# Nanobody variants against a Bet v I family protein

The target was a Bet v I/Major latex protein domain-containing protein from Fagales. All structures and outcomes here were computed from models of the binding interface, not measured.

Target sequence: MPVFGRLETEVAAKAPAYKFHEVNSKRIHETAKICPKYFQKIDLKEGEWGGEGSVTCWYFVIDGKAVMSREILEKVDNENQSVTYNVIGGVLKETYQSFKFIVQAIPKDEGSLVRWTLIYEKLNVDVPDPNAMLQFGTDVTAEIDAYLTQEELEKKTIA

Starting nanobody (VHH): QVQLVESGGGMVQPGGSLRLSCAASGFTFSSYFMSWVRRAPGKGPEWVSTISGSGSGAYYADSVKGRFTISRDNAKNTLYLQMNSLKPEDTALYYCARIDFGPSFTEASLYWGQGTQVTVSS

This is the structural model for those sequences.
Amino acid sequence: MPVFGRLETEVAAKAPAYKFHEVNSKRIHETAKICPKYFQKIDLKEGEWGGEGSVTCWYFVIDGKAVMSREILEKVDNENQSVTYNVIGGVLKETYQSFKFIVQAIPKDEGSLVRWTLIYEKLNVDVPDPNAMLQFGTDVTAEIDAYLTQEELEKKTIA
Amino acid sequence: QVQLVESGGGMVQPGGSLRLSCAASGFTFSSYFMSWVRRAPGKGPEWVSTISGSGSGAYYADSVKGRFTISRDNAKNTLYLQMNSLKPEDTALYYCARIDFGPSFTEASLYWGQGTQVTVSS
């Protein structure tokens, strides 16, 4: 019995969209430094950082639980500042047959809007919708925004 | 070699306070999320609290939220647990744990100290 679902949220942010896209594509290896509240490390297992088809392992805390996710960077869409990750192992695969994250950074007159889209197939009808993962995306976006804002301020003060 | 040494346990009356410490060596302490786990008599391990490597994130089991505070001093390679408003059900052997990742907090590759006993009784 397929139980397909989709959740989406948008997070208003102060940093410009291209900086979010850099974090989500070219600066993945810096995630534990950028967002240390939630991530301990990210390991590159196959390919290159930011390369389509690369495989990474993400070690993070959600709801107080230290977990791992193995993911393929399926698509990097620089024109739309969007990345798609396909989950192939770890905690989400215990309850979902398939799970994808789409993170898009959308330019605004001031700052940006970061859109998280979760596309998933539950293992069975009793599996709840992944609202905890959606909230995690919101929380991570706020931490990245704070980091990018502080990073820009510090760069202006360096000679 | 990874070593974790807990201390600061003892006997205290209900409503009392204790501060546990865990001295860490043999690894880059600031790079690791750290946890407190406890084992009450006749029970399996119970997660108490987790703190991020920098100390920027702290997480608590519902049973201790508001009463316990996890902290760390990365310059001293030391993890702390401040336990206030202690209850008899907090009686347990408390372990400091370094998280070596898996799909759950109770992954078998966790490094544990020897534990420090906390006893709360009138």
């Amino acid at each position: 019995m397929p139980v397909f679902g989709r959740l989406e949220t948008e997070v208003a942010a102060k940093a410009p969209a291209y900086k979010f896209h850099e974090v989500n594509s070219k600066r993945i290896h810096e995630t534990a430094k950028i967002c240390p509240k939630y991530f301990q490390k990210i390991d590159l297992k196959e390919g290159e950082w930011g390369g389509e088809g690369s495989v990474t392992c993400w070690y993070f805390v959600i709801d107080g639980k230290a977990v791992m996710s193995r993911e393929i960077l399926e698509k990097v869409d620089n024109e739309n500042q969007s990345v798609t990750y396909n989950v192939i192992g770890g905690v989400l695969k215990e309850t979902y047959q398939s799970f994808k994250f789409i993170v898009q950074a959308i330019p605004k007159d001031e700052g940006s809007l970061v859109r998280w889209t979760l596309i998933y197939e539950k293992l069975n009808v009793d599996v709840p919708d992944p609202n905890a993962m959606l909230q995690f995306g919101t929380d991570v976006t706020a931490e990245i925004d704070a980091y990018l804002t502080q990073e820009e301020l510090e760069k202006k003060t360096i000679a | 070699q990874v070593q974790l040494v807990e201390s600061g346990g003892g006997m205290v009356q209900p409503g009392g306070s204790l501060r546990l410490s865990c001295a860490a060596s043999g690894f880059t302490f600031s790079s690791y999320f750290m946890s407190w786990v406890r084992r009450a008599p006749g029970k399996g391990p119970e997660w108490v609290s987790t703190i991020s490597g920098s100390g920027s994130g702290a997480y608590y089991a519902d049973s201790v939220k508001g009463r316990f505070t996890i902290s760390r001093d990365n310059a001293k390679n030391t993890l702390y647990l401040q336990m206030n408003s202690l209850k008899p059900e907090d009686t347990a052997l408390y372990y400091c744990a370094r998280i070596d990742f898996g799909p759950s907090f109770t992954e078998a590759s966790l490094y544990w100290g020897q534990g420090t006993q906390v006893t709360v009784s009138s």

The starting nanobody could not be placed on the target with confidence, so it had no dependable contacts. It served as the first working design, the best design so far against which each mutant was compared. Numbering is sequential along each chain, not by an antibody scheme.

## 1. Positions 56 and 101

S to D at position 56 (CDR2) and F to W at position 101 (CDR3) left predicted affinity about unchanged. The mutant could be placed, with its W101 against target Q40, Y59 and A66 and its D56 grazing target P36 and K37. These contacts brought no net advantage, and neither mutation was kept.

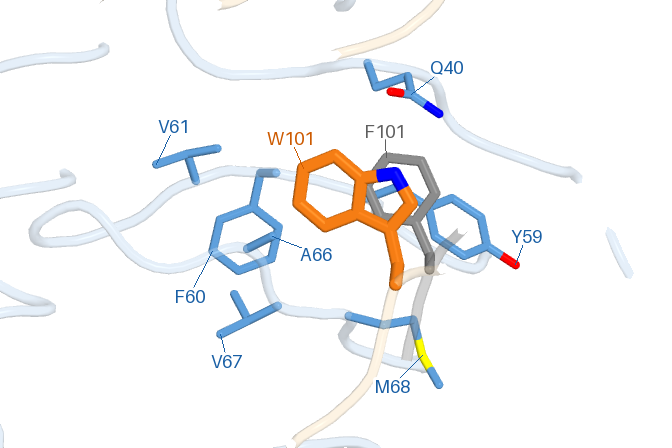
F to W at position 101 near target Q40, Y59 and A66, with the old side chain gray, the new one orange and target residues blue. These views use one predicted model apiece and draw its polar contacts as dashes; some don't hold up in repeat predictions, and the text doesn't count them.

## 2. Position 32

Y to G at position 32 (CDR1) was disfavored by the calculation. Removing the ring may have loosened the loop, but neither version had a reliable placement to confirm this.

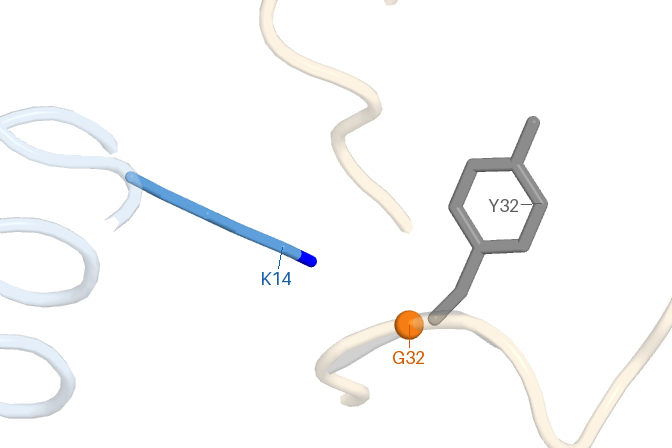
Y to G at position 32 with target K14, the old binder overlaid on the new pose.

## 3. Positions 33, 52 and 99

Predicted affinity decreased with F to R at position 33 (CDR1), S to A at position 52 (CDR2) and I to R at position 99 (CDR3). Two hydrophobic side chains became charged, but the binding mode stayed uncertain and no contacts explained the loss.

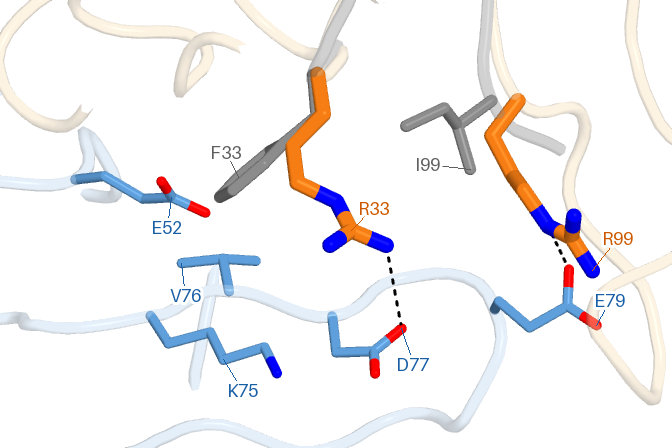
F to R at position 33 and I to R at position 99 with target E52, D77 and E79, the old binder overlaid on the new pose.

## 4. Position 101

F to Y at position 101 had a negative predicted effect. An added hydroxyl can be costly to bury, though the placement was too uncertain to show whether that applied.

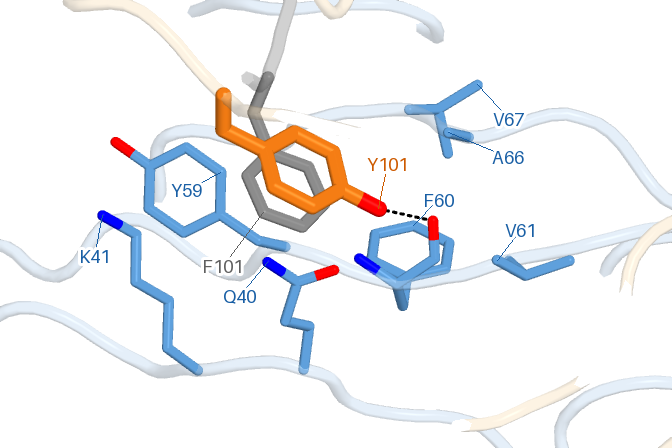
F to Y at position 101 near target Q40, Y59 and A66.

## 5. Positions 33 and 103

The calculation disfavored F to Y at position 33 combined with P to S at position 103 (CDR3). Both added hydroxyls, and the second freed a constrained backbone. With no dependable interface, the cause remained open.

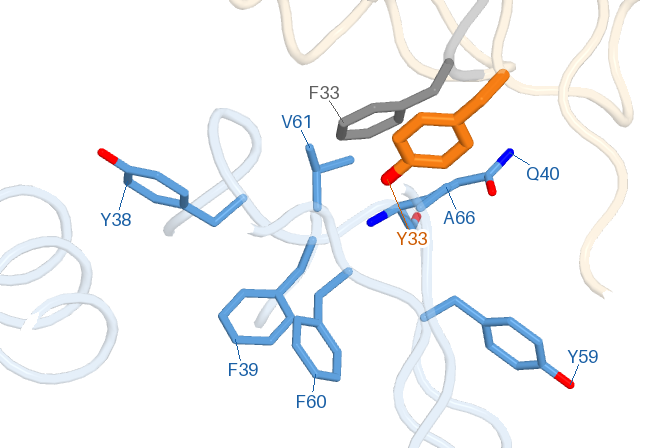
F to Y at position 33 near target Y38, F39 and Q40.

## 6. Positions 54, 103 and 106

S to D at position 54 (CDR2), P to E at position 103 and T to S at position 106 (CDR3) increased predicted affinity greatly. The nanobody now took a defined position: its D54 rested on target P36, its E103 formed a salt bridge with target K45, and its S106 had no consistent partner. Charge pairing and the removal of a rigid proline plausibly helped, although no mutation was isolated. All three entered the working design.

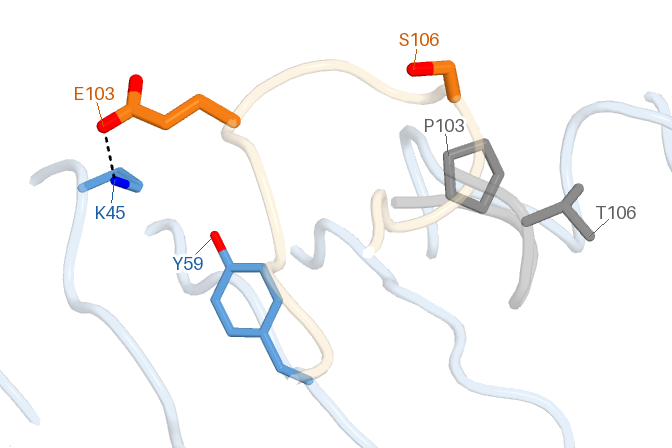
P to E at position 103 and T to S at position 106 with target K45 and Y59, the old binder overlaid on the new pose.

## 7. Positions 32, 52 and 104

Y to F at position 32, S to R at position 52 and S to D at position 104 (CDR3) were strongly disfavored. Binder S52 had sat against target K37, while Y32 and S104 had only brushed target Q40 and M68, respectively. The mutant lost its defined placement, perhaps because arginine brought bulk and like charge beside the lysine.

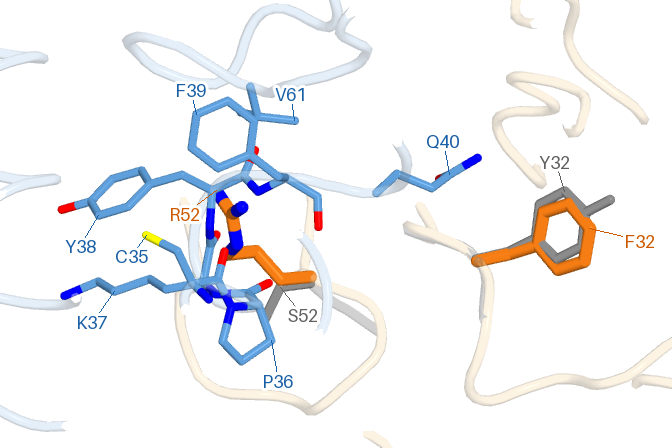
S to R at position 52 and Y to F at position 32, overlaid on the earlier pose near target K37 and Q40.

## 8. Position 57

With G to R at position 57 (CDR2), predicted affinity decreased sharply. The glycine had lightly touched target K37, and the mutant could not be reliably placed. Crowding or lost backbone freedom may have been responsible, possibly compounded by charge repulsion.

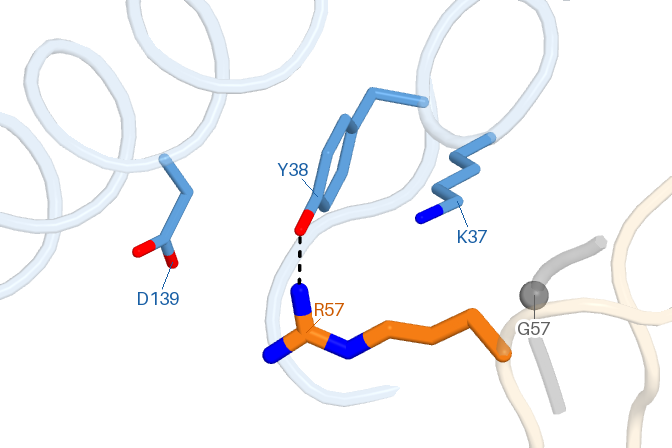
G to R at position 57 near target K37, Y38 and D139.

## 9. Positions 33, 52 and 101

The predicted effect of F to V at position 33, S to G at position 52 and F to W at position 101 was strongly negative. Binder F33 had covered target Y38, F39, Q40 and V61, S52 had met target K37, and F101 had lain on target Q40, Y59, A66 and V67. No dependable interface remained. Valine may have been too small to replace the ring, but the other mutations could have contributed.

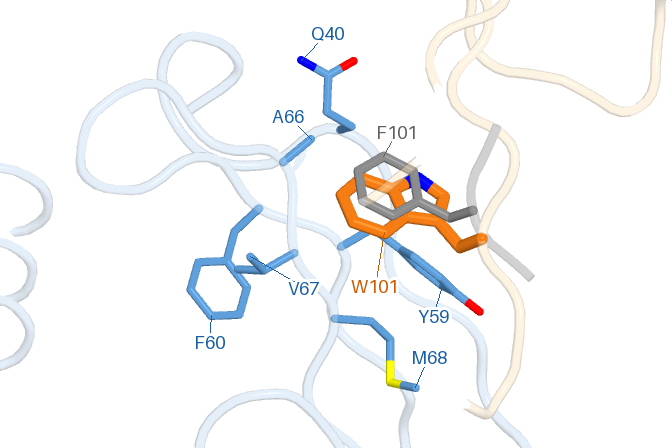
F to W at position 101 near target Q40, Y59 and V67.

## 10. Positions 33, 57 and 105

F to W at position 33, G to A at position 57 and F to W at position 105 (CDR3) were heavily disfavored. Each enlarged a residue already at the interface, including binder F105, which had rested on target M68, G89 and G90. The placement became uncertain, consistent with crowding at one or more sites.

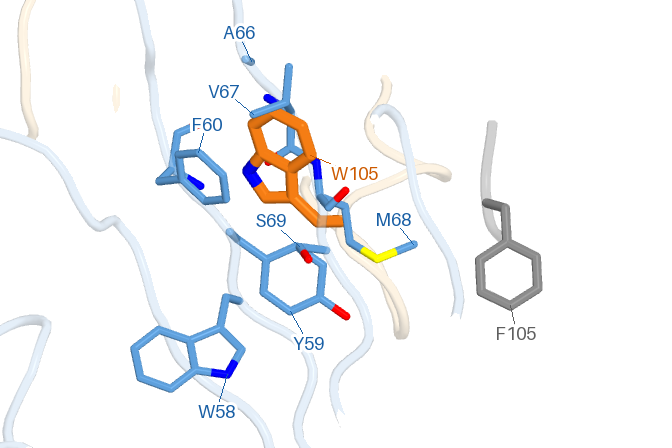
F to W at position 105, overlaid on the earlier pose near target Y59, V67 and M68.

## 11. Position 102

G to S at position 102 (CDR3) was strongly favored by the calculation. The serine merely grazed target Y59, as glycine had, and also target M68.

The larger changes lay elsewhere. Binder S106 gained a backbone-to-backbone hydrogen bond with target M68 and contact with target G90, and binder F101 reached target F60. Binder F105 left target G89 and G90, and binder Y59 left target G64. Serine, being less flexible than glycine, may have steered CDR3 into a shape that paired better with the target strand. The mutation was carried forward.

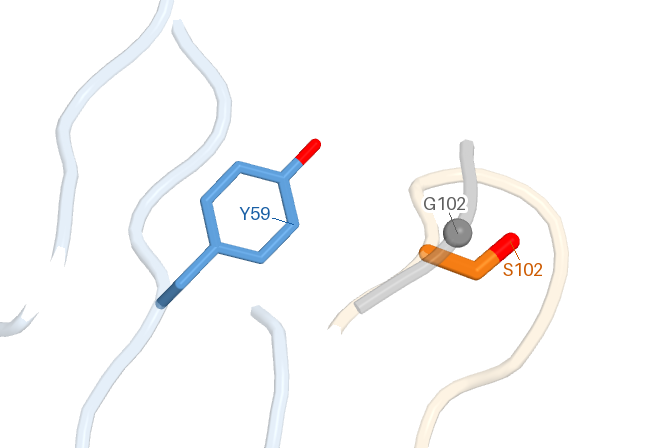
G to S at position 102 beside target Y59.

## 12. Positions 103 and 105

Predicted affinity increased with E to D at position 103 and F to I at position 105. Binder E103 had formed salt bridges with target K45 and R70. The shorter D103 kept the K45 bridge, packed against that lysine and made a backbone hydrogen bond to R70. Binder I105, like the phenylalanine, only skimmed target M68.

Binder S106 also gained contact with target E94, while binder E107 lost a salt bridge with target K65. A closer loop fit may have outweighed that loss, though the two mutations could not be credited separately. Both joined the working design.

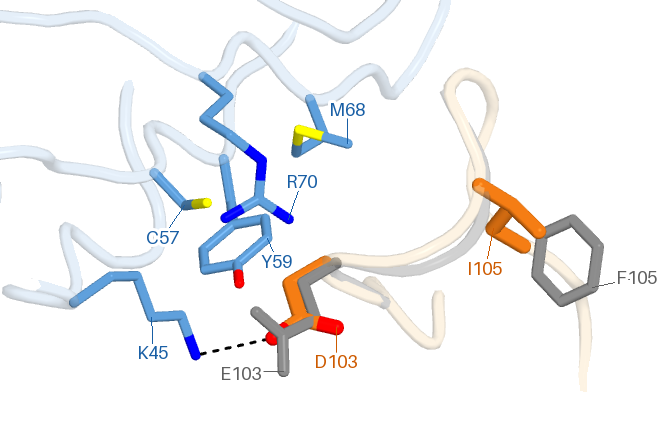
E to D at position 103 and F to I at position 105 near target K45, M68 and R70.

## 13. Positions 52, 57 and 106

S to E at position 52, G to L at position 57 and S to R at position 106 had a large negative predicted effect. The first two sites had adjoined target K37, and binder S106 had hydrogen-bonded to target M68, G90 and E94 while touching V91. The defined placement vanished, suggesting too little room for at least one larger side chain.

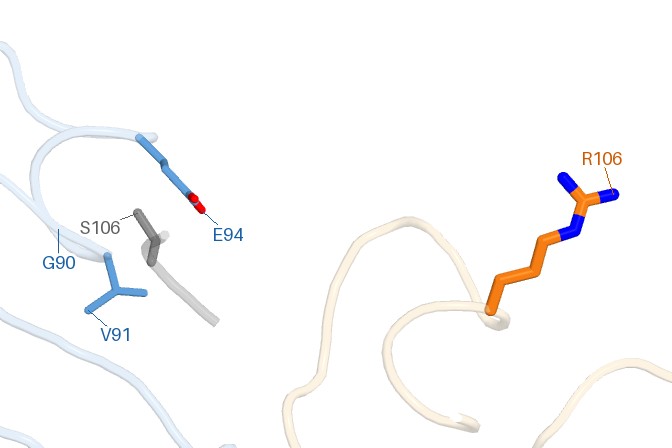
S to R at position 106, overlaid on the earlier pose near target G90, V91 and E94.

## 14. Position 105

The calculation strongly disfavored I to Q at position 105. The nanobody moved to a different pose, where its Q105 grazed target Y18 and E22. Isoleucine's slight contact with target M68 did not explain so large a loss. A hydrophobic residue here may have supported the loop's shape.

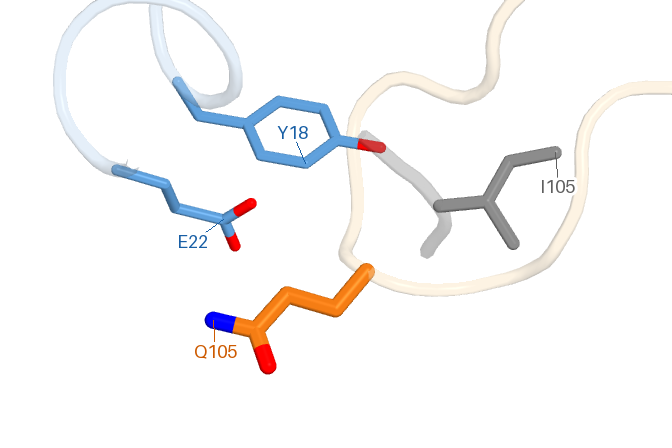
I to Q at position 105 with target Y18 and E22, the old binder overlaid on the new pose.

## 15. Positions 33 and 108

F to S at position 33 with A to L at position 108 (CDR3) decreased predicted affinity steeply. Binder F33 had spanned target K37 through Q40 and V61, and binder A108 had paired backbones with target A66. The mutant had no reliable placement, possibly from losing the ring, crowding that pairing, or both.

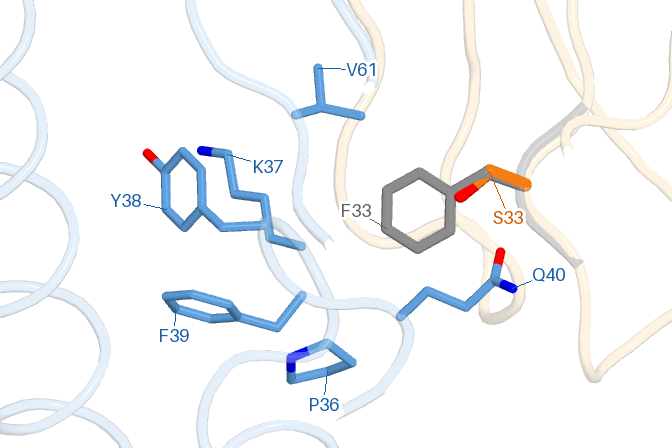
F to S at position 33, overlaid on the earlier pose near target Y38, F39, Q40 and V61.

## 16. Position 57

For G to A at position 57, the predicted effect was strongly negative. Alanine pressed on target K37, which glycine had only brushed. Binder S56 also packed against K37 but lost its hydrogen bond to that residue's backbone, while binder Y59 regained target G64. One methyl group apparently disturbed CDR2 more than the added packing could repay.

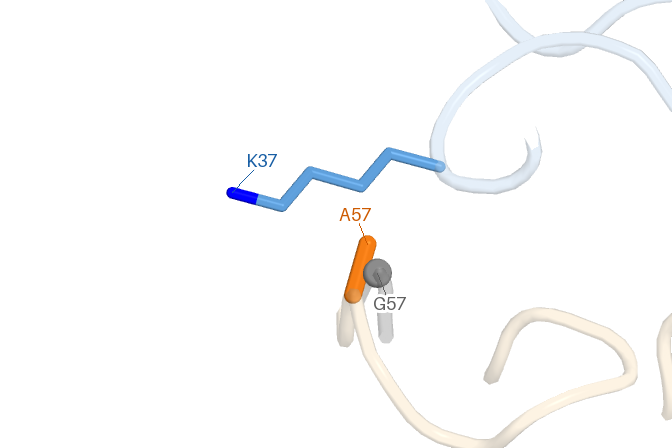
G to A at position 57 beside target K37.

## 17. Positions 56 and 101

S to A at position 56 and F to M at position 101 were heavily disfavored. They removed the hydroxyl that bonded to the target K37 backbone and the ring that lay on target Q40, Y59, F60, A66 and V67. Either loss could explain why the mutant no longer settled in a defined position.

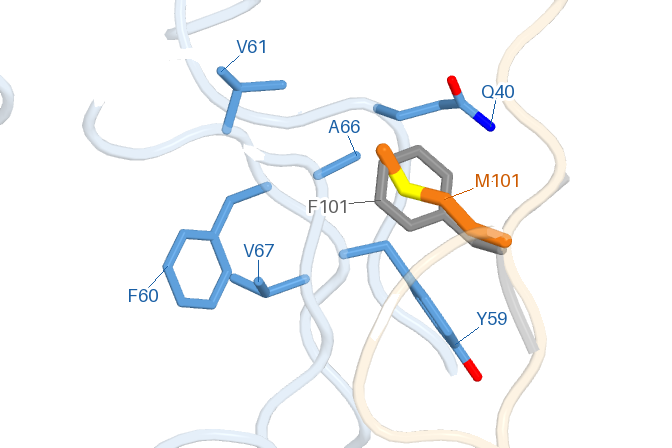
F to M at position 101 near target Y59, F60 and A66.

## 18. Position 52

S to Y at position 52 caused a large decrease in predicted affinity. Serine had fitted against target K37, whereas the mutant sat differently, its tyrosine skimming target A12, A13 and E110. The ring was probably too bulky for the original site.

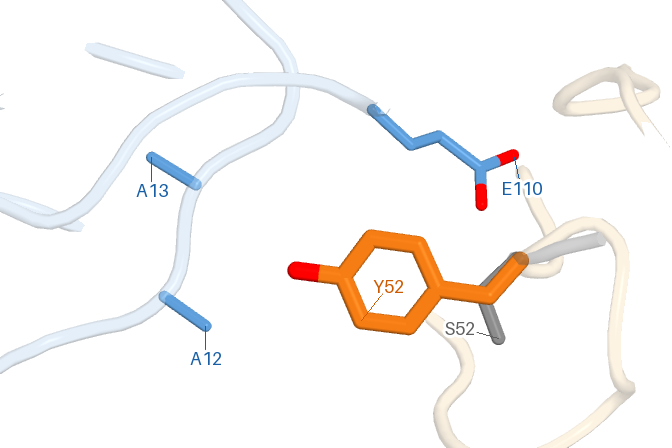
S to Y at position 52 with target A12, A13 and E110, the old binder overlaid on the new pose.

## The best design

Mutant 12 ranked best, with predicted affinity far above the start. It differed from the start by carrying D54, S102, D103, I105 and S106, and its modelled interface was confident.

Final sequence: QVQLVESGGGMVQPGGSLRLSCAASGFTFSSYFMSWVRRAPGKGPEWVSTISGDGSGAYYADSVKGRFTISRDNAKNTLYLQMNSLKPEDTALYYCARIDFSDSISEASLYWGQGTQVTVSS

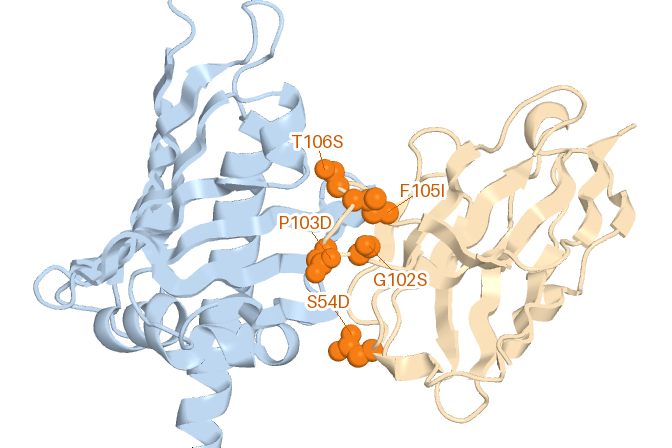
The final complex, with the target pale blue, the binder pale orange and side chains that differ from the start as orange spheres.

## What the predictions favor

The predictions favored two phenylalanine anchors on the binder: F33 over target K37 through Q40 and V61, and F101 on the strands bearing target Y59, F60, A66 and V67. No mutant replacing either improved the design, although most carried other mutations too.

In CDR3, the preferred combination was serine at 102, an acid at 103 facing target K45, a hydrophobic residue at 105, and small residues at 106 and 108, whose backbones paired with target M68 and A66. In CDR2, it was a small residue at 52, aspartate at 54, serine at 56 and glycine at 57, fitted around target P36 and K37. The clearest things to avoid, on these predictions, were a bulky residue at binder position 52, even a methyl group at 57, and polar glutamine at 105.